The target was a HIT domain-containing protein from Legionellales: MFSIDERILNSSVFVCESRLSTVLVKNDSRFPWLLLVPRVEGVQEITQLSPKQQLVLMEEIDLFSRVLQACCEPDKLNIGALGNIVSQLHIHIVARFKTDIAWPHSVWQPLADSCSYDLQTLEIFIGRIKEQITCLSRPADLLLFPK

The starting antibody Fv, numbered sequentially along each chain, was: VH: EVQLVESGGGLVQPGGSLRLSCAASGFTILLYDMNWVRQAPGKGLEWVGEIKRIVKSYTTHYAESVKGRFTISRDDSKNSLYLQMNSLKTEDTAVYYCARKRFRFGSAGKFVLAFDPWGQGTTVTVSS VL: DIVMTQTPLSLSVTPGQPASISCKSSQSLLASGGITGLNWVLQKPGQSPQRLIYEGLSYDSGVPDRFSGSGSGTDFTLKISRVEAEDVGVYYCMQLLEPPTFGQGTKLEIK

Predicted starting complex, target first:
């Protein structure tokens, strides 16, 4: 049965389920950071998704990128699928600022220790993400949207 | 291209009424708290009131100087903000601005609140 | 209500020289959750107010790097490292925690 790797679950907070993906916020206060995990058993690479699933995934990347842009108005987005530590397919969408700790370099390199959000801050951020999802999505884009 | 444009200002006698409008373009007001700020001739800026966004039930708050006389409303489907001014006084003479309360989530776990954008303003003159 | 007090109320500066504007709040502006509610706004002659700078840790594009903000708690400072002719206007500090309040303004002139 499909399940999300515990290392993803232990480092992130659930936001919603879209048509294909479970959407989470990575709990790393250094960067505003979404994860999309396609709910497909045994998939490690985008090429293992069907052509239809790849199209849906791209639509979801676009939607949640626009959500993060609306919440953060970043200088850039960085989008990637790595999998060198956790092999389960998951897409990173990261808001980048010229003032952030890693600029102009990637966040997928050895950096100073990560910091978790304090709980109240994380709740506020997730609340704003959900407000922007409400504005930018169609009802058919979502399967599970708590609150 | 994010813009706010006020209209509806004019000359009115004390005790009269006037309704201001603020039209937004380049963004939707749906998810933002909206504000009115005024500036009397030769004076500084004074906050007039706010109307919160739909997820906050459109709750309104007013400065004491206008409470009971002014009413803020919004129509998210028309992307517009309104200020109904009743029982006007000469002290209400000012340029009236609308402003979006912008909320941004930045790096290092910080939130930023600002009034941005501001409208160009509309002039209300209360004179006998 | 939180009272915002600016000093000086008027400032005349030779082009190319630094300028500094102080703002004090009657209560701490530290908010839980990392929220910064202090803003600096510039109103140029004949124009509407425009956003200038958030507290010094949050920079947006479109603001020249000669502007910087600093301070915490109740004491805040806006600095202009080299004043230019385009910087003329009235500078307001304001807080957005609730209800919003403004300083009296500081008029910056070129001498």
């Amino acid at each position: 049965m499909f399940s999300i790797d515990e290392r993803i679950l232990n480092s992130s907070v659930f936001v919603c389920e879209s048509r294909l993906s479970t959407v989470l916020v990575k709990n790393d206060s250094r960067f505003p950071w979404l994860l999309l995990v396609p709910r497909v058993e045994g998939v490690q690479e985008i090429t293992q998704l069907s052509p239809k699933q790849q199209l849906v995934l791209m639509e979801e990347i676009d939607l949640f990128s626009r959500v993060l842009q609306a919440c953060c108005e970043p200088d850039k987005l960085n989008i990637g699928a790595l999998g060198n530590i956790v092999s389960q397919l998951h897409i990173h969408i990261v808001a980048r600022f010229k003032t952030d700790i890693a600029w102009p370099h990637s966040v997928w390199q050895p950096l100073a220790d990560s910091c978790s959000y304090d709980l109240q801050t994380l709740e506020i951020f997730i609340g704003r993400i959900k407000e922007q999802i409400t504005c930018l999505s169609r009802p058919a884009d979502l399967l599970l949207f708590p609150k | 291209e994010v813009q706010l444009v006020e209209s509806g200002g004019g000359l009115v006698q004390p005790g009269g009424s006037l309704r201001l409008s603020c039209a937004a373009s380049g963004f939707t007001i749906l998810l933002y708290d909206m504000n009115w700020v005024r500036q009397a001739p030769g004076k500084g800026l004074e906050w007039v009131g706010e109307i919160k966004r739909i997820v906050k039930s459109y709750t309104t708050h007013y400065a004491e100087s206008v409470k009971g006389r002014f009413t803020i409303s919004r129509d998210d489907s028309k992307n517009s903000l309104y200020l109904q001014m009743n029982s006007l006084k000469t002290e209400d003479t000012a340029v009236y601005y609308c402003a979006r309360k912008r909320f941004r989530f930045g790096s290092a776990g910080k939130f930023v609140l600002a009034f941005d954008p501001w409208g160009q303003g509309t002039t209300v003159t209360v004179s006998s | 209500d939180i009272v915002m007090t600016q000093t000086p109320l008027s400032l005349s500066v030779t082009p190319g020289q630094p300028a500094s504007i102080s703002c004090k709040s009657s209560q701490s502006l530290l908010a839980s959750g990392g929220i910064t509610g202090l803003n600096w706004v510039l109103q140029k002659p004949g124009q509407s107010p425009q956003r200038l700078i958030y507290e010094g840790l949050s920079y947006d594009s479109g603001v020249p790097d000669r502007f910087s903000g600093s301070g915490s708690g109740t004491d805040f400072t806006l600095k202009i490292s080299r004043v230019e002719a385009e910087d003329v206007g009235v500078y307001y500090c304001m807080q957005l925690l609730e209800p919003p309040t403004f300083g009296q303004g500081t008029k910056l002139e070129i001498k």

All structures, and the effects of all sequence changes, were computed predictions rather than measurements.

## Design 1: VH 30, 105, 109 and VL 33

VH received L to W at position 30, F to W at position 105 and G to L at position 109, and VL received G to T at position 33. The bottom line was far poorer predicted binding, so the starting design remained the incumbent, the best so far.

Originally, VH L30 lay against target C135, and VH F105 sat among target P32, Y117, T121 and F125. The backbones of VH G109 and VL G33 hydrogen-bonded to target S29 and T121, respectively. The variant could not be placed reliably on the target. Every change added bulk, so crowding was plausible, but no single one could be blamed.

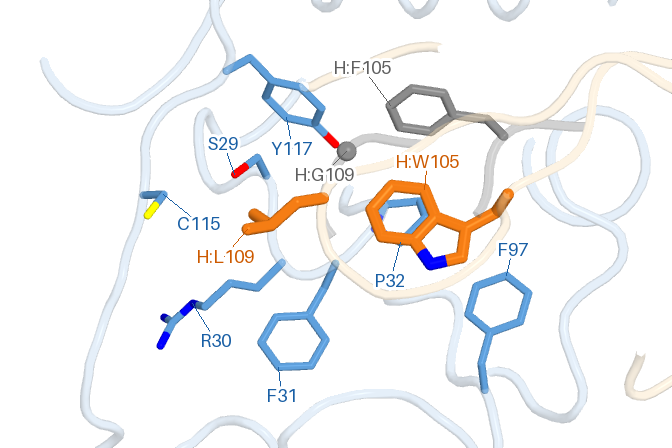
VH F to W at position 105 and G to L at position 109 are shown with old side chains gray, new ones orange, and target residues including S29, P32 and Y117 blue. Here and below, any dashes link polar atoms that lie close in one sampled model; the description keeps to bonds found in a majority of the models.

## Design 2: VH 104, 105, 111 and VL 59

The changes were R to G at position 104 and F to Y at positions 105 and 111 in VH, with Y to W at position 59 in VL. Note that this set was expected to weaken the complex greatly. The incumbent stayed.

VH R104 had hydrogen-bonded to the backbone of target C72 and E73, and VH F111 had rested on target T121, I124 and F125. VL Y59 had no consistent partner. No dependable binding geometry emerged for the variant. Removing the arginine side chain or bringing hydroxyls into largely nonpolar packing might each have hurt.

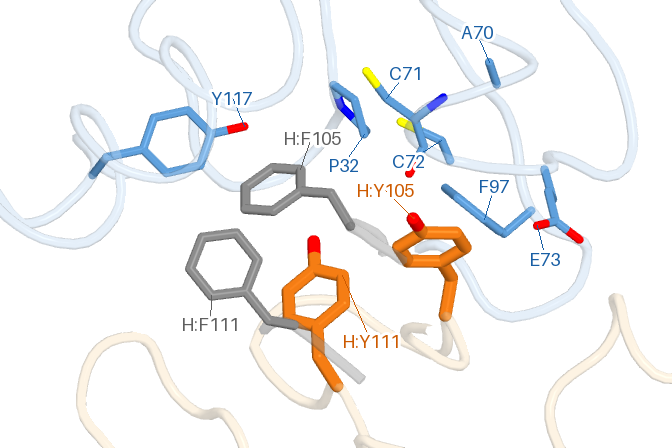
VH F to Y at positions 105 and 111 is shown with the variant overlaid on the earlier pose, near target P32, C71 and Y117.

## Design 3: VH 32, 102, 105 and 109

VH took Y to K at position 32, R to T at position 102, F to L at position 105 and G to N at position 109. These mutations compromised predicted affinity and were dropped.

The salt bridge to target E73 passed from VH R102 to VH K32. VH L105 kept most of the phenylalanine's partners but lost target T121, and VH N109 leaned on target S29 and Y117 without glycine's backbone bond. VH R104 and A108 also lost hydrogen bonds to the target backbone, suggesting that a replacement salt bridge could not make up for a less well seated CDR-H3 loop.

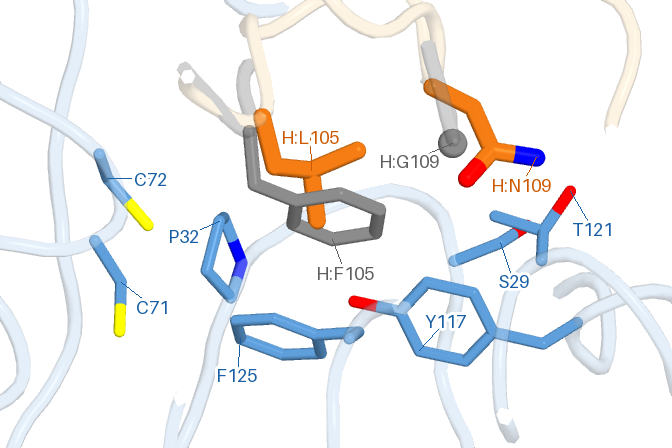
VH F to L at position 105 and G to N at position 109 are shown with target S29, P32, Y117 and F125.

## Design 4: VH 31

The binder was altered by L to R at position 31 of VH. Its modelled grip stayed about as it was, and the incumbent was retained.

Leucine's packing against target Q132 and C135 gave way to a hydrogen bond with Q132. VH A108 gained a backbone bond to target R30, while VH R104 lost its bonds to target C72 and E73. Gains and losses apparently balanced.

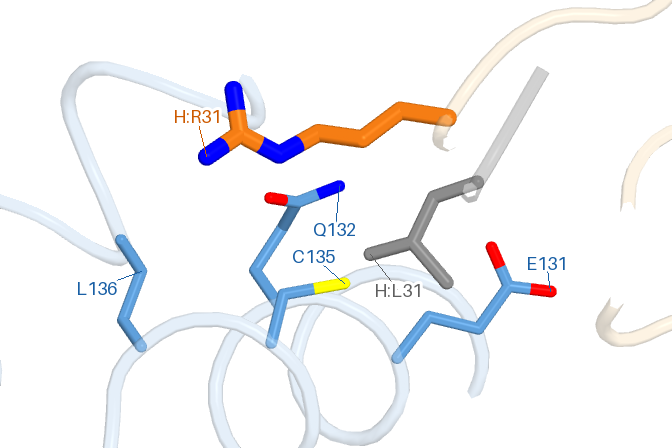
VH L to R at position 31 is shown beside target Q132 and C135.

## Design 5: VH 31, 53 and VL 32, 33

VH received L to A at position 31 and R to N at position 53, while VL received S to N at position 32 and G to P at position 33. Think of this set as an upgrade to predicted binding. It became the incumbent.

VH R53 had formed a salt bridge with target E131 but also sat near the positive target R128. Neutral N53 only grazed E131 and removed that like-charge pairing. The backbone of VH A31 now bonded to target R128, and that of VH A108 to target R30. VL N32 exchanged a hydrogen bond to target Q120 for packing, and VL P33 lost glycine's bond to target T121. A better environment for R128 may have helped, although the changes were not separated.

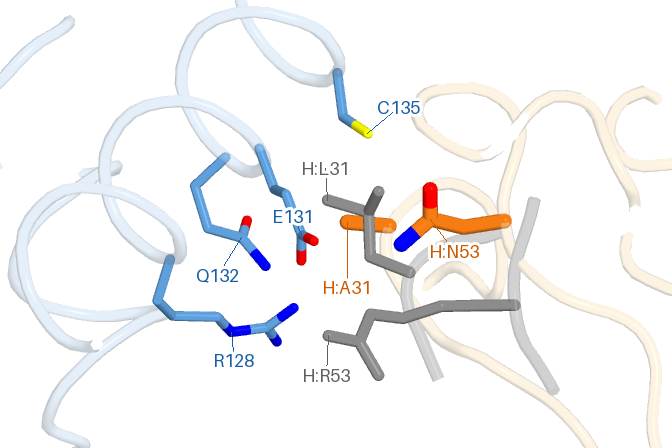
VH L to A at position 31 and R to N at position 53 are shown with target R128, E131, Q132 and C135.

## Design 6: VH 107

The bottom line on S to R at position 107 of VH was poorer predicted binding, so the incumbent stood.

Serine had nestled against target D100. Arginine might seem a natural partner for that acid, yet it found no lasting contact. VH R104 and F105 also lost their hydrogen bonds to the target backbone from C71 to E73. The long side chain probably could not fit without shifting the loop.

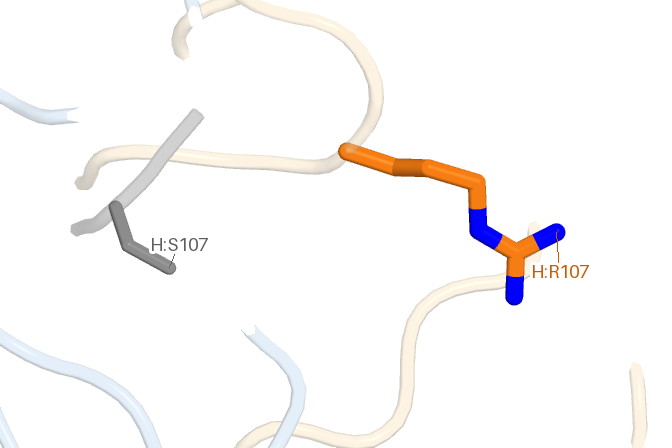
VH S to R at position 107 is shown with the old binder overlaid on the new pose and no target residue near enough to draw.

## Design 7: VH 105

Note that F to S at position 105 of VH was expected to weaken the complex. It was not kept.

Phenylalanine had contacted target T121 and F125 and made a backbone bond to target C71. Serine touched target F97 instead, and neighboring VH R104 lost its bonds to the target backbone. This isolated change suggested that the large nonpolar ring both filled space and positioned the loop for hydrogen bonding.

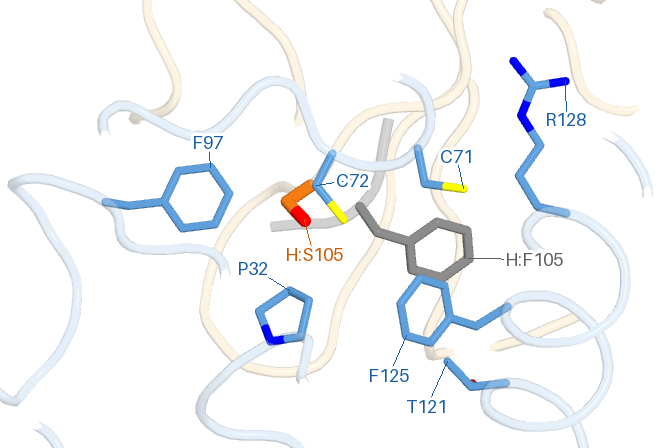
VH F to S at position 105 is shown among target C71, F97, T121 and F125.

## Design 8: VH 55

The mutation of V to A at position 55 of VH boosted predicted affinity and was carried forward.

Alanine met target E131 and T134, just as valine had. Nearby, VH N53 settled against target E131 and the VH A31 backbone bonded to target Q132. The smaller side chain may have let these loops sit closer to the helix, even though VH D33 now approached the like-charged target E131.

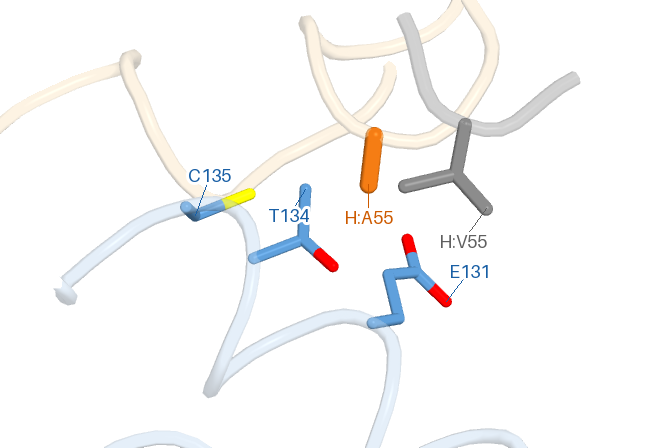
VH V to A at position 55 is shown with target E131, T134 and C135.

## Design 9: VL 60

The binder was altered by D to E at position 60 of VL. Its computed grip was essentially unchanged, and the incumbent stayed.

Aspartate had no regular target contact, and the longer glutamate merely brushed target T99. Keeping the same charge at the rim of the interface seemed to matter little.

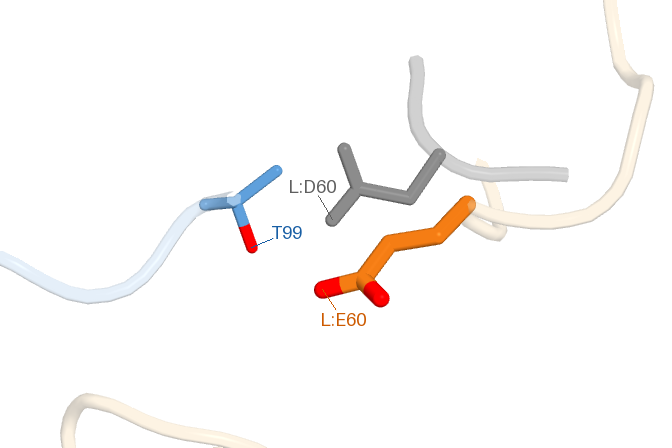
VL D to E at position 60 is shown near target T99.

## Design 10: VH 30

Think of L to M at position 30 of VH as neutral for predicted binding. It was not adopted.

Either nonpolar side chain made only glancing contact with target C135, which probably explained the tolerance. VL P33 lost its packing against target I124 at no evident cost.

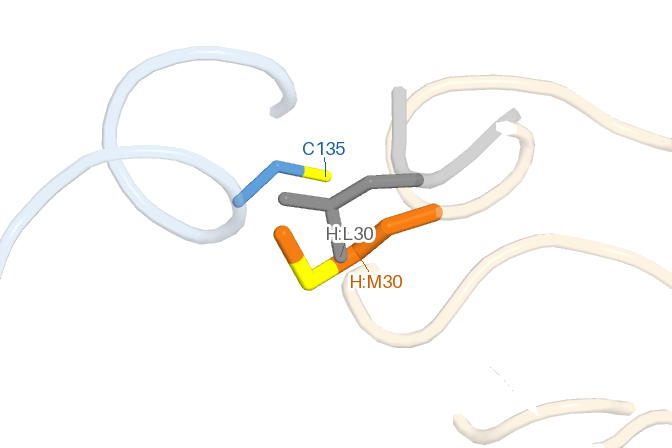
VH L to M at position 30 is shown beside target C135.

## Design 11: VH 107

The bottom line on S to T at position 107 of VH was that predicted binding hardly moved. The incumbent remained.

Threonine kept serine's contact with target D100, lost that with target F97 and hydrogen-bonded to the backbone of target R30. VL P33 slipped off target Q120. Set beside the arginine result, this suggested a site suited to small polar residues.

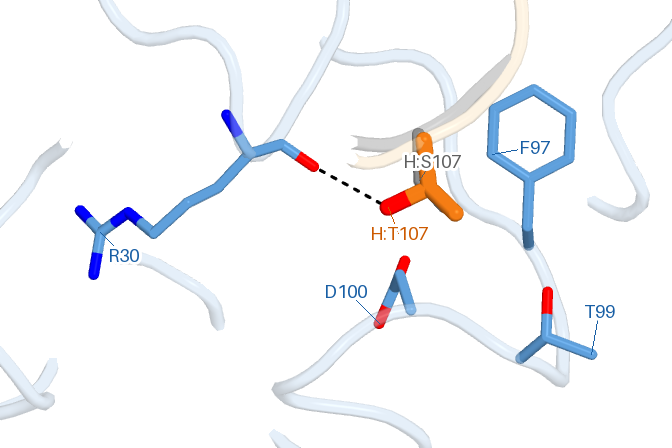
VH S to T at position 107 is shown with target R30, F97, T99 and D100.

## Design 12: VL 97

Note that L to V at position 97 of VL was expected to strengthen the complex. This design became the incumbent.

Neither residue consistently touched the target, so direct contacts did not explain the gain. Elsewhere, target R128 picked up a hydrogen bond from the VH A31 backbone and packing from VH F105, perhaps through an indirect adjustment of the VH loops.

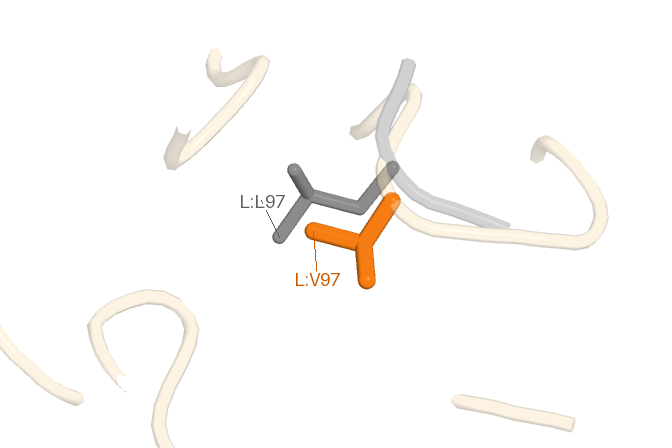
VL L to V at position 97 is shown with no target residue close enough to draw.

## Design 13: VH 53

The mutation of N to Y at position 53 of VH compromised predicted affinity and was discarded.

Tyrosine preserved asparagine's contacts with target E131 and C135 and added hydrogen bonds to target R128 and Q132. However, the VH A31 backbone lost its bonds to R128 and Q132. The bulky ring seemed to displace interactions worth more than those it supplied.

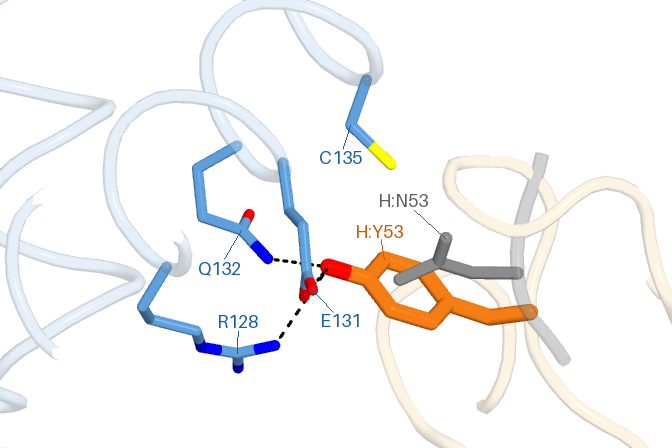
VH N to Y at position 53 is shown with target R128, E131, Q132 and C135.

## Design 14: VH 54, 102, 103 and 108

The binder was altered in VH by I to Y at position 54, R to G at position 102, F to R at position 103 and A to Y at position 108. Its modelled grip was thereby greatly loosened, and the incumbent held.

VH Y54 kept target C135 and added T134. VH G102 gave up the salt bridge to target E73, although VH R100 took it over. Where VH F103 had covered target I124 and R128, arginine lost I124 and put a positive charge beside R128. VH Y108 lacked alanine's backbone bonds to target S29 and R30. Repulsion and lost backbone pairing were plausible causes, in unknown proportions.

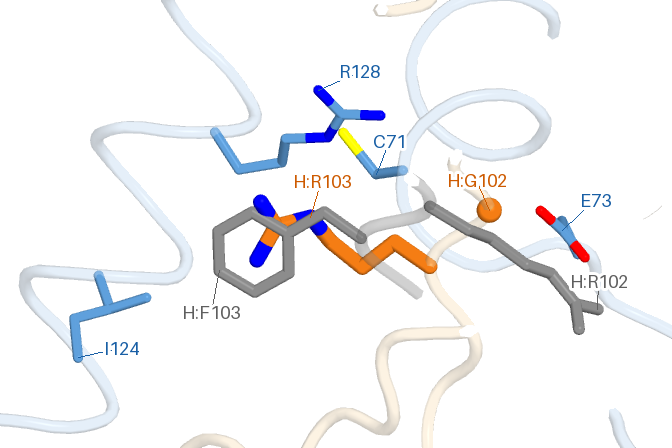
VH F to R at position 103 and R to G at position 102 are shown with target C71, E73, I124 and R128.

## Design 15: VH 104, 106, 107 and 108

VH took R to Q at position 104, G to L at position 106, S to G at position 107 and A to P at position 108. Think of this set as a large downgrade to predicted binding. None of it was kept.

VH Q104 lost arginine's bonds to target C72 and E73, VH L106 found no stable partner, and VH G107 lost target D100. VH P108 touched target R30 without alanine's backbone bonds, consistent with proline having no amide hydrogen to donate. VH F105 also lost its bond to target C71. Together, the changes probably reshaped the loop tip.

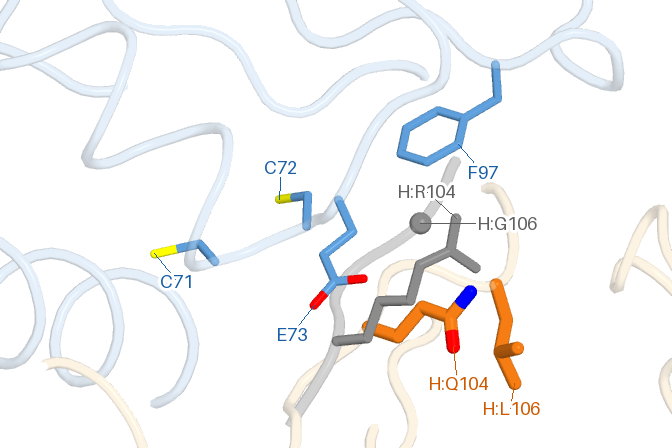
VH R to Q at position 104 and G to L at position 106 are shown with target C71, C72, E73 and F97.

## What the predictions favored

The best overall was design 12, with far better predicted binding than the start. It carried VH A31, N53 and A55 and VL N32, P33 and V97: VH: EVQLVESGGGLVQPGGSLRLSCAASGFTILAYDMNWVRQAPGKGLEWVGEIKNIAKSYTTHYAESVKGRFTISRDDSKNSLYLQMNSLKTEDTAVYYCARKRFRFGSAGKFVLAFDPWGQGTTVTVSS VL: DIVMTQTPLSLSVTPGQPASISCKSSQSLLANPGITGLNWVLQKPGQSPQRLIYEGLSYDSGVPDRFSGSGSGTDFTLKISRVEAEDVGVYYCMQLVEPPTFGQGTKLEIK

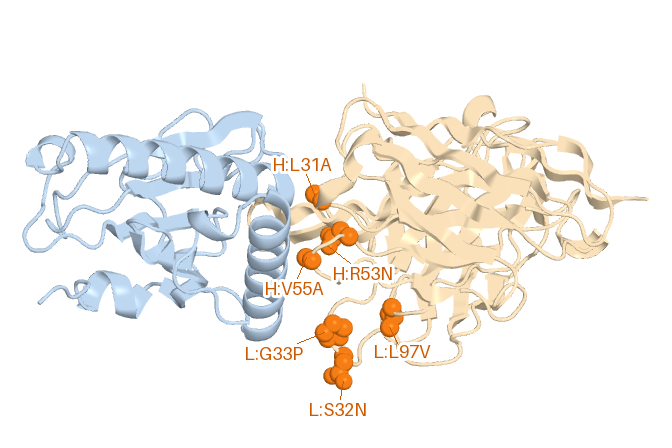
The final complex is shown with the target pale blue, the binder pale orange and side chains that differ from the start as orange spheres.

CDR-H3 carried much of the modelled interface. The predictions favored arginines at VH 102 and 104, the first pairing with target E73 and the second bonding to the backbone of C72 and E73. They favored phenylalanines at VH 103 and 105 against the target patch of I124, F125 and R128. At the loop tip they favored serine or threonine at VH 107 beside target D100, and small VH A108 and G109 for backbone pairing around target S29 and R30. Of these positions, only 105 and 107 were changed alone, so the other preferences were less certain.

Along the target helix from R128 to C135, the predictions favored compact residues: alanine at VH 55, asparagine at VH 53 and, more tentatively, alanine at VH 31. Nonpolar VH L30 and I54 covered target C135, VL I35 met target I124, and valine at VL 97 appeared to help indirectly. The choices to avoid were serine at VH 105, bulky residues at VH 53 or 107, and probably positive charge near target R128 or anything that disturbed the backbone pairing of CDR-H3.